Mutating a minibinder against an IS110-like transposase domain

The starting design was a 93-residue minibinder that lay with two helices against a mostly helical face of its target, the transposase IS110-like N-terminal domain-containing protein from Actinomycetes.

Target: MFYVGIDVHRKRSQVAVIDQDGQVLANRNVPNGVEPILKVIGGLPPGTPAASGAAYGTSWLVELLEDYGFAPHLVHPSRCKVIASARLKNDKAGAAILGQLLRADLLPEA

Starting design: HLSAKEEMREIRREVYEQLAELYEDTHKGYLKMLKEAKSKEEKKEIFDTMQDGAEAFAELFAQSPEPKFRKIGKQVKKQNKKDQKEKKKALGQ

Modelled complex:
Amino acid sequence: MFYVGIDVHRKRSQVAVIDQDGQVLANRNVPNGVEPILKVIGGLPPGTPAASGAAYGTSWLVELLEDYGFAPHLVHPSRCKVIASARLKNDKAGAAILGQLLRADLLPEA
Amino acid sequence: HLSAKEEMREIRREVYEQLAELYEDTHKGYLKMLKEAKSKEEKKEIFDTMQDGAEAFAELFAQSPEPKFRKIGKQVKKQNKKDQKEKKKALGQ
Repeated sequence: MFYVGIDVHRKRSQVAVIDQDGQVLANRNVPNGVEPILKVIGGLPPGTPAASGAAYGTSWLVELLEDYGFAPHLVHPSRCKVIASARLKNDKAGAAILGQLLRADLLPEA
Repeated sequence: HLSAKEEMREIRREVYEQLAELYEDTHKGYLKMLKEAKSKEEKKEIFDTMQDGAEAFAELFAQSPEPKFRKIGKQVKKQNKKDQKEKKKALGQ
């Protein structure tokens, strides 16, 4: 069982892959787009959950995830503040905490 | 061996520990930003962001079934109150 955390920025996204034991298997900064994101997550099993920021302008990511067999989970706007705090540390922390919240069933969804 | 409920409890404990570390690291980061801030407007923005973050962390900790983490949530709220007093001093309010 894997868990994906995707923190979308203007031109790039931070993508973290976490296994069932909470180990961060990948945490990559990639250009926005189908191919760069799939290079990170494309080998993962169908139905793999993926958490994403629910900020406006992420519908393209939700469509990508659904088209390629992932289960998208959006972050509730009022809960984005934990992620904003993680970004203070670094972008990798923001993507990783999204995936960990998803794994723990603590992700506040929109 | 372990039930699904027991597995989720162990996962949540691990993640709450990560959240506690994250809160401490980011709080230290905000305090550093306050030391480096040069205007009352900049300080106000930093304090407001600190408050919003602390409220979000406290809410997550309050959901824990374990008293240890609910206690951490109360400590976050207490620190947030102290930080709001420091905001008033820094802004002359």

The binder's first helix ran from M8, beside target A104, past target L101 and I97 to M33, beside target L88. Its second helix covered target K81, V82 and S85. All structures and binding outcomes here were computed, and none was measured in the lab. Each step mutated the parent sequence, meaning the best design up to that point, and was compared with it.

The first step introduced E14->V into the binder, and the predicted outcome was a decline in binding. The glutamate, on the first helix, had formed a salt bridge with target R103. Valine, short and uncharged, made no lasting contact, so losing the charge pair was the likely cost.

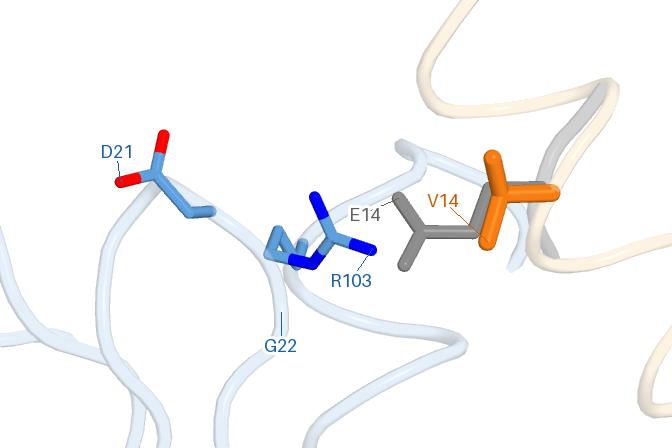
E14->V is shown near target R103 and D21, with the old side chain in gray, the new one in orange and target residues in blue. Here and below, any dashes link polar atoms that lie close in one sampled model; the text counts only contacts that most of the models share.

I11->W greatly weakened predicted binding. The isoleucine had rested against target R103 and A104, whereas the variant could not be placed on the target with confidence. Tryptophan's broad, rigid ring was probably too large for this spot.

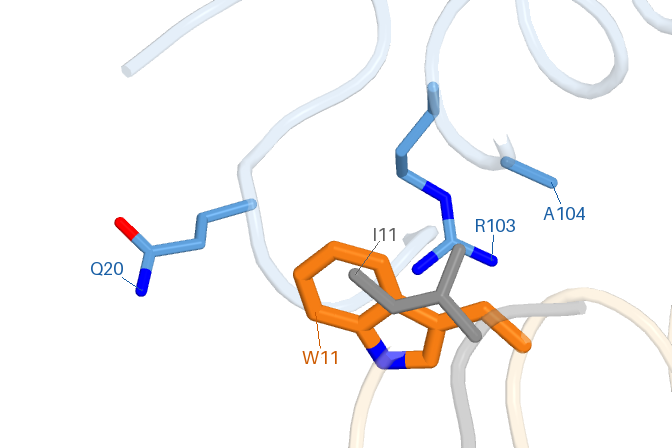
I11->W is shown with target Q20, R103 and A104.

For R12->A/Y16->M/D52->E, the computed result was a loss relative to the parent sequence. Binder R12 had lain against target A104, hydrogen-bonded to its backbone and formed a salt bridge with target D105. Alanine only grazed the surface. Methionine preserved the tyrosine's contact with target L106, but E52, on the second helix, lost the aspartate's salt bridge to target K81. Either polar loss could have mattered.

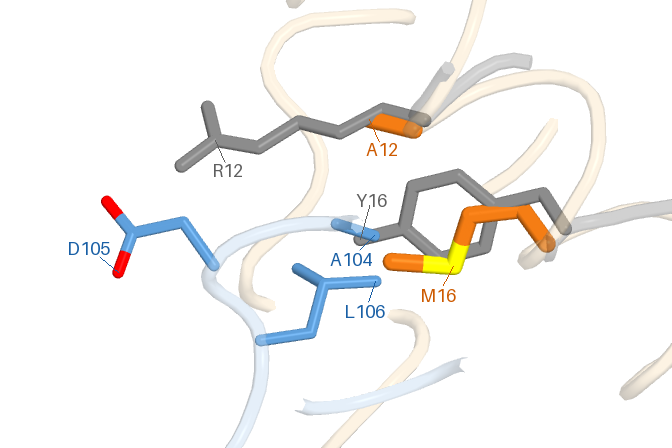
R12->A and Y16->M are shown with target A104, D105 and L106.

Next came M8->R/E14->I/E59->R, a large predicted regression. No reliable binding arrangement emerged. In the parent sequence, M8 had touched target A104, E14 had paired with target R103, and E59 had brushed target R79. Removing acids and adding arginines plausibly suited this arginine-bearing surface poorly, though no single mutation could be blamed.

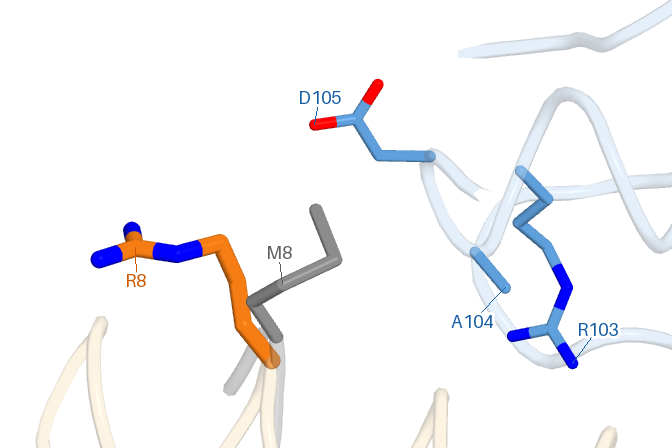
M8->R is shown with target R103, A104 and D105.

With I11->Q, the modelled verdict was severe impairment. The isoleucine's fit against target R103 and A104 again gave way to an uncertain complex. Since both a polar side chain and a bulky aromatic one had failed, the position appeared to need a compact hydrophobic group.

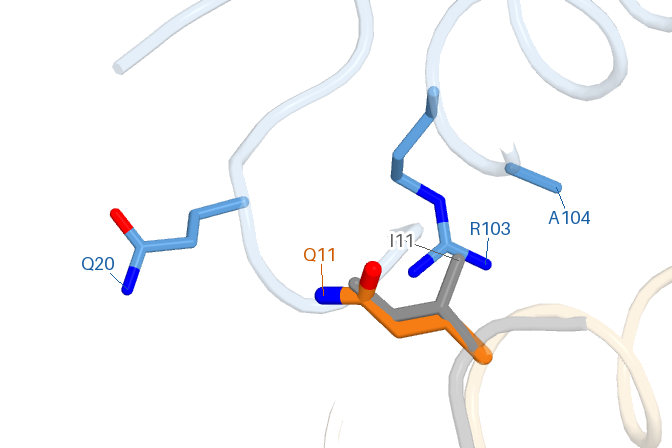
I11->Q is shown with target Q20, R103 and A104.

The Q63->E variant was expected to bind more tightly than the parent sequence. Glutamine, on the second helix, had only skimmed target R79 and L106. Glutamate has nearly the same shape but a negative charge, and it formed a salt bridge with that arginine, which probably helped in this setting. Q63->E was carried forward.

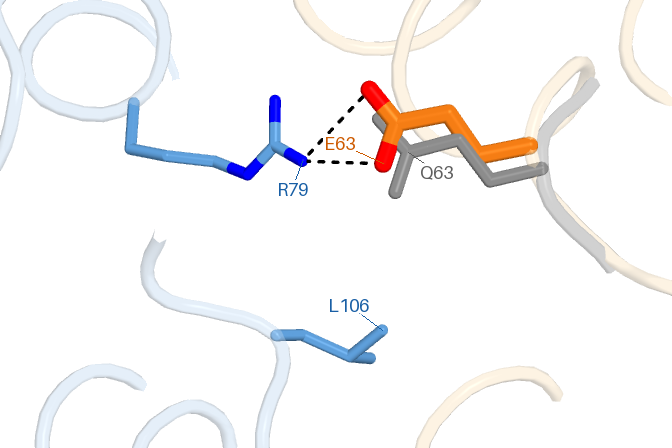
Q63->E is shown with target R79 and L106.

The following step made M8->E/D52->V/E63->D, and predicted binding declined sharply. The binder lost the contacts of M8 with target A104 and D105, of D52 with target K81, and of E63 with target R79, although its V15 gained target L106. Aspartate may have been too short to reach the arginine, and an acid at position 8 may have been repelled by target D105.

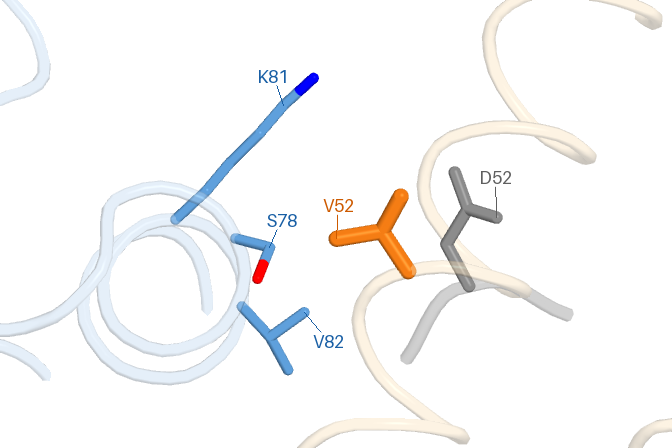
D52->V is shown with target S78, K81 and V82.

Q18->S/D52->E/L60->P weakened computed binding drastically. Binder Q18 had lain against target Q100, D52 against target K81, and L60 against target R79 and V82. The variant yielded no trustworthy complex in which to follow these contacts. Proline was a natural suspect because it breaks a helix's backbone hydrogen bonding, but it was not tested alone.

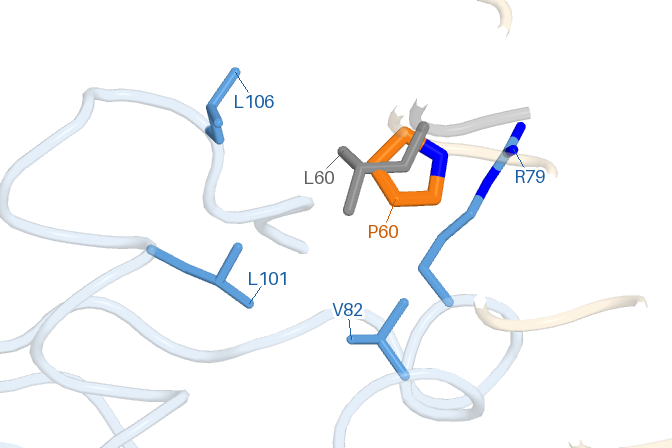
L60->P is shown with target R79, V82, L101 and L106.

For E14->L/Y30->W/L60->F, the prediction was a heavy loss. Leucine gave up the salt bridge to target R103, while tryptophan still met target L88. Phenylalanine kept target V82 and exchanged target R79 for L101 and P108. Binder R12 gained target L106, but binder Q18, L19 and L22 lost target Q100, L101 and I97, respectively. The larger rings may have pushed the middle of the first helix away.

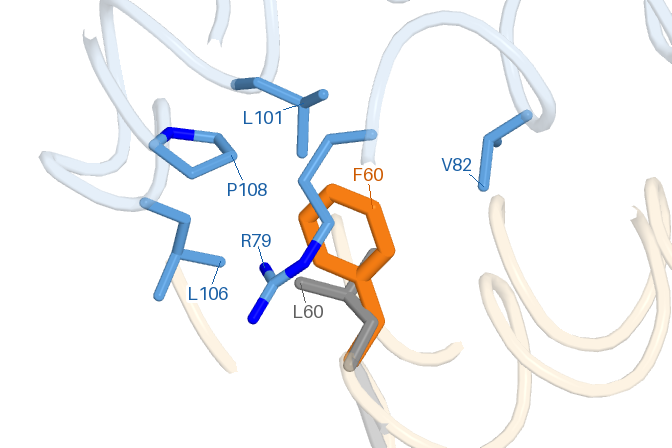
L60->F is shown with target R79, V82, L101, L106 and P108.

Then came Q18->M/T49->G/A56->G, a predicted improvement on the parent sequence. Methionine kept the contact with target Q100 using a less polar side chain. Position 49 had no persistent contact before or after. Binder A56 had pressed against target K81, whereas glycine only brushed it and target S78 and V82. Meanwhile, binder E55 gained a salt bridge to target K81, and binder L22 and D25 settled against target K89. Removing the methyl group may have made room for the target lysine, but the mutations' shares could not be separated. All three were kept.

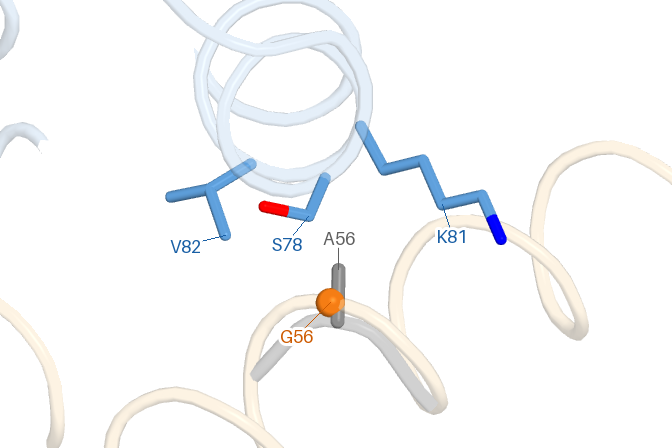
A56->G is shown with target S78, K81 and V82.

With L19->Y/L22->V/L60->P, the computed verdict was severe impairment. The binder's leucines had covered a largely hydrophobic stretch of the target: L19 at I97 and L101, L22 at A86, K89 and I97, and L60 at R79, V82, L101 and L106. Enlarging one, shortening another and putting proline in the third probably spoiled that fit, and no dependable placement was found.

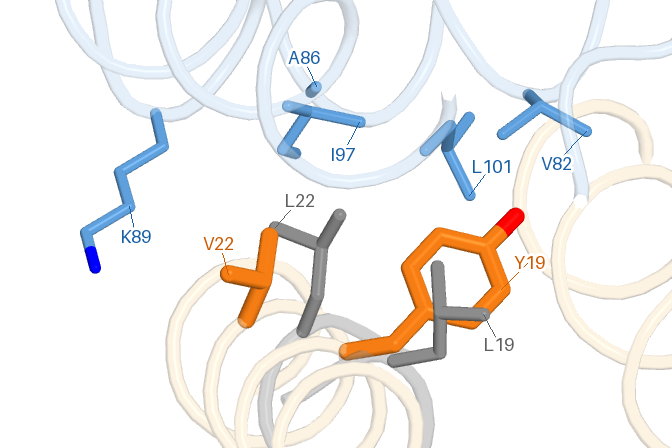
L22->V and L19->Y are shown with target V82, A86, K89, I97 and L101.

The Y16->F/L60->P/E63->L variant was expected to bind far less tightly. Phenylalanine retained target L106, but proline lost the whole patch that binder L60 had covered, and leucine could not form the salt bridge to target R79. Binder L19 also left target L101, and binder D25 no longer lay against target K89. Disruption of the second helix may thus have spread across the interface.

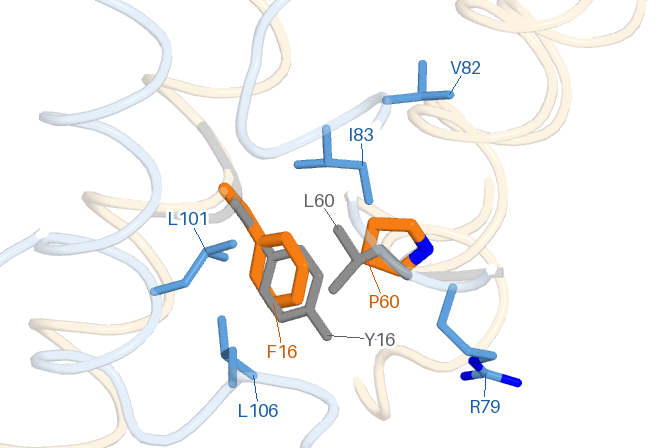
L60->P and Y16->F are shown with target R79, V82, L101 and L106.

Another step introduced R12->N/E14->D/Y30->F, and the predicted outcome was a decline. Aspartate kept the salt bridge to target R103, and phenylalanine stayed against target L88. The shorter asparagine, however, lost the arginine's hydrogen bond to target A104 and its pairing with target D105. This echoed R12->A and suggested that position 12 needed reach.

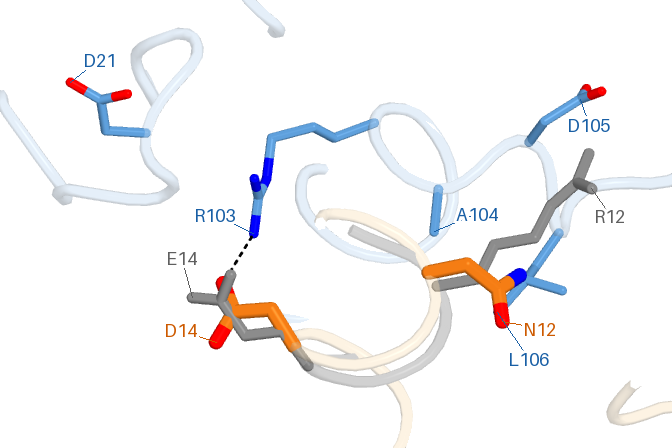
R12->N and E14->D are shown with target R103, A104, D105 and L106.

E14->R/M33->S/L60->K greatly weakened modelled binding. The resulting complex was too uncertain to interpret. Arginine replaced the acidic partner of target R103, serine removed the hydrophobic bulk beside target L88, and lysine brought positive charge to the patch around target V82, L101 and R79. Each was a plausible chemical mismatch.

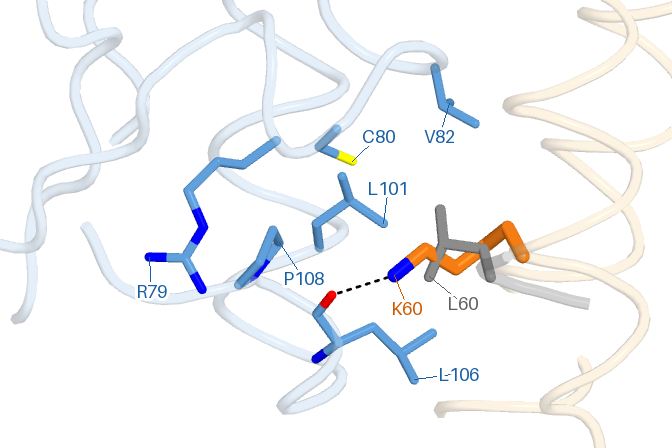
L60->K is shown with target R79, V82, L101 and L106.

For R12->K/E17->L/G29->L, the computed result was a gain over the parent sequence. Lysine lost the salt bridge to target D105 but still lay against target A104 and hydrogen-bonded to its backbone. Position 17 stayed out of the interface. Binder G29 had scarcely reached target L88, whereas leucine nestled against both target L88 and K89. That target lysine also gained binder T26 and lost binder L22. Filling the gap with a helix-friendly hydrophobic residue was an attractive explanation, though G29->L was not isolated. All three mutations entered the parent sequence.

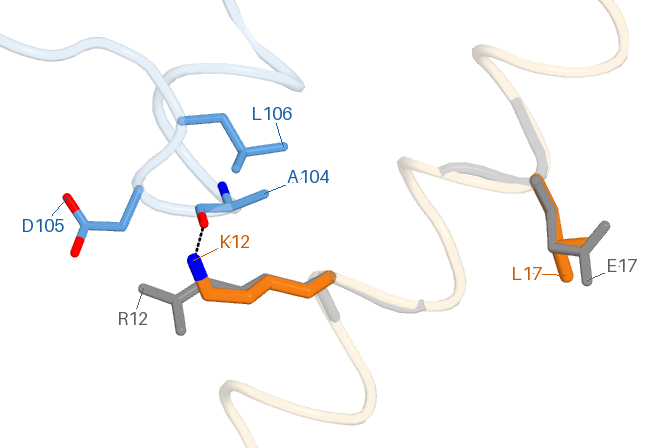
R12->K and E17->L are shown with target A104, D105 and L106.

Next was E63->T, with essentially no predicted change from the parent sequence. Threonine gave up the salt bridge to target R79, and binder L60 lost target L101 and L106. These contacts did not explain the tie. The bridge may have mattered less once other parts of the interface had changed. E63 was retained.

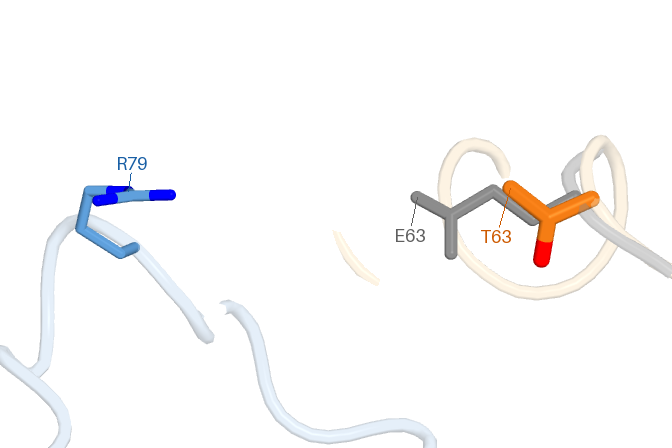
E63->T is shown with target R79.

With F57->L/L60->I/E63->W, the modelled verdict was impairment. The smaller L57 kept target V82 but lost target S85, and the branched I60 kept only target L106. Tryptophan traded the salt bridge for contact with target L106 and P108. Binder V15, L22 and T26 gained target L106, K89 and L88, respectively, while binder M8 lost target D105 and binder L22 lost target I97. The new contacts apparently did not offset the thinner coverage around target V82.

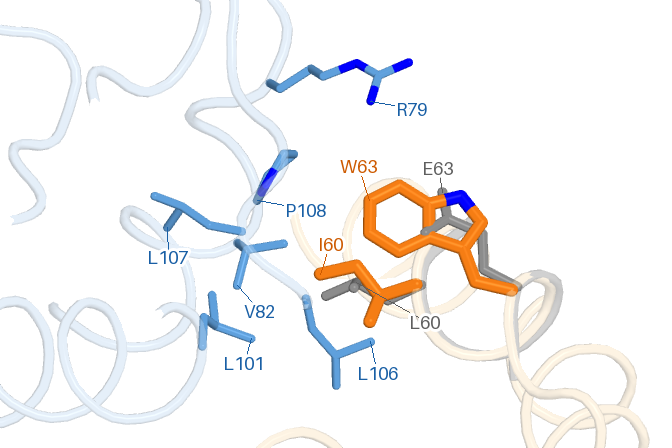
L60->I and E63->W are shown with target R79, V82, L101, L106 and P108.

The M8->W/Y30->L/E59->D variant was expected to bind much less tightly. Tryptophan still touched target A104 and D105, and leucine still touched target L88, while aspartate lost a faint contact with target S78 and R79. Binder L22 gained target K89, but binder K12 no longer lay against target A104, and binder M33 left target L88. Both ends of the first helix may have loosened, although these modest shifts did not fully explain so large a drop.

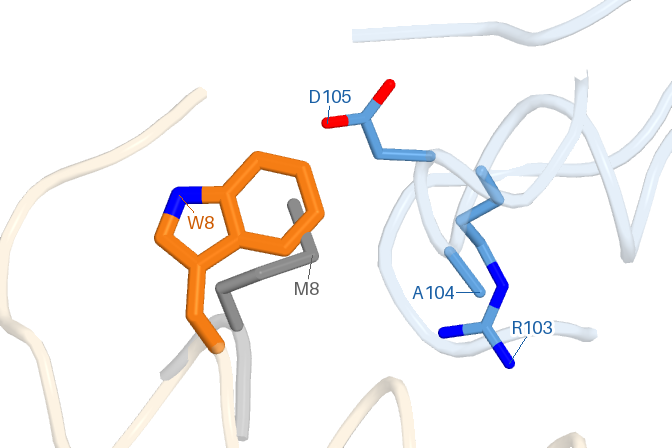
M8->W is shown with target R103, A104 and D105.

The best design overall carried R12->K/E17->L/Q18->M/G29->L/T49->G/A56->G/Q63->E. It was predicted to bind far better than the starting design, with a confidently modelled interface.

Final design: HLSAKEEMREIKREVYLMLAELYEDTHKLYLKMLKEAKSKEEKKEIFDGMQDGAEGFAELFAESPEPKFRKIGKQVKKQNKKDQKEKKKALGQ

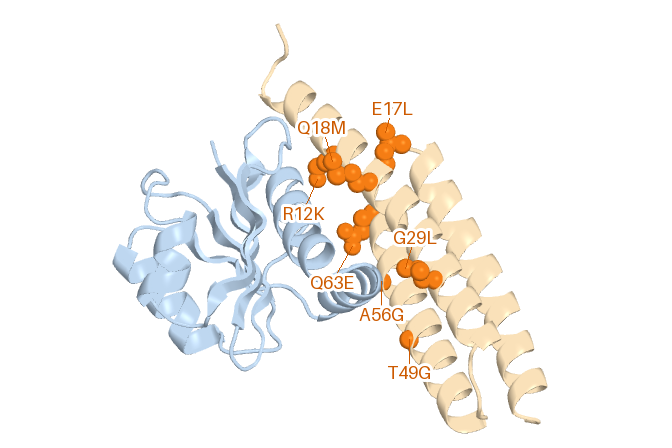
The whole final complex is shown with the target in pale blue, the binder in pale orange and the side chains that differ from the start as orange spheres.

For this target, the predictions favored a well-fitted hydrophobic strip bordered by complementary charges. The clearest evidence came from single mutations: the binder did best with compact, hydrophobic I11 against target R103 and A104, and acidic E14 paired with target R103. Combined mutations suggested a long, basic side chain at position 12 that could reach the backbone of target A104, with or without a salt bridge to target D105.

The favored strip placed binder L19 and L22 over target I97, L101 and A86, binder F57 and L60 over target V82, and binder L29, Y30 and M33 around target L88. Binder M8 and V15 flanked target A104, Y16 met target L106, and M18 met target Q100. At the edges, binder D25, E55 and E63 paired with target K89, K81 and R79, although the last pairing proved dispensable in the final design.

The predictions disfavored bulky or polar replacements at binder position 11 and loss of the acid at 14. With less certainty, since other mutations came along, they also disfavored short side chains at 12, added positive charge near the target's arginines, and replacing M8 or L60, especially putting proline into the second helix.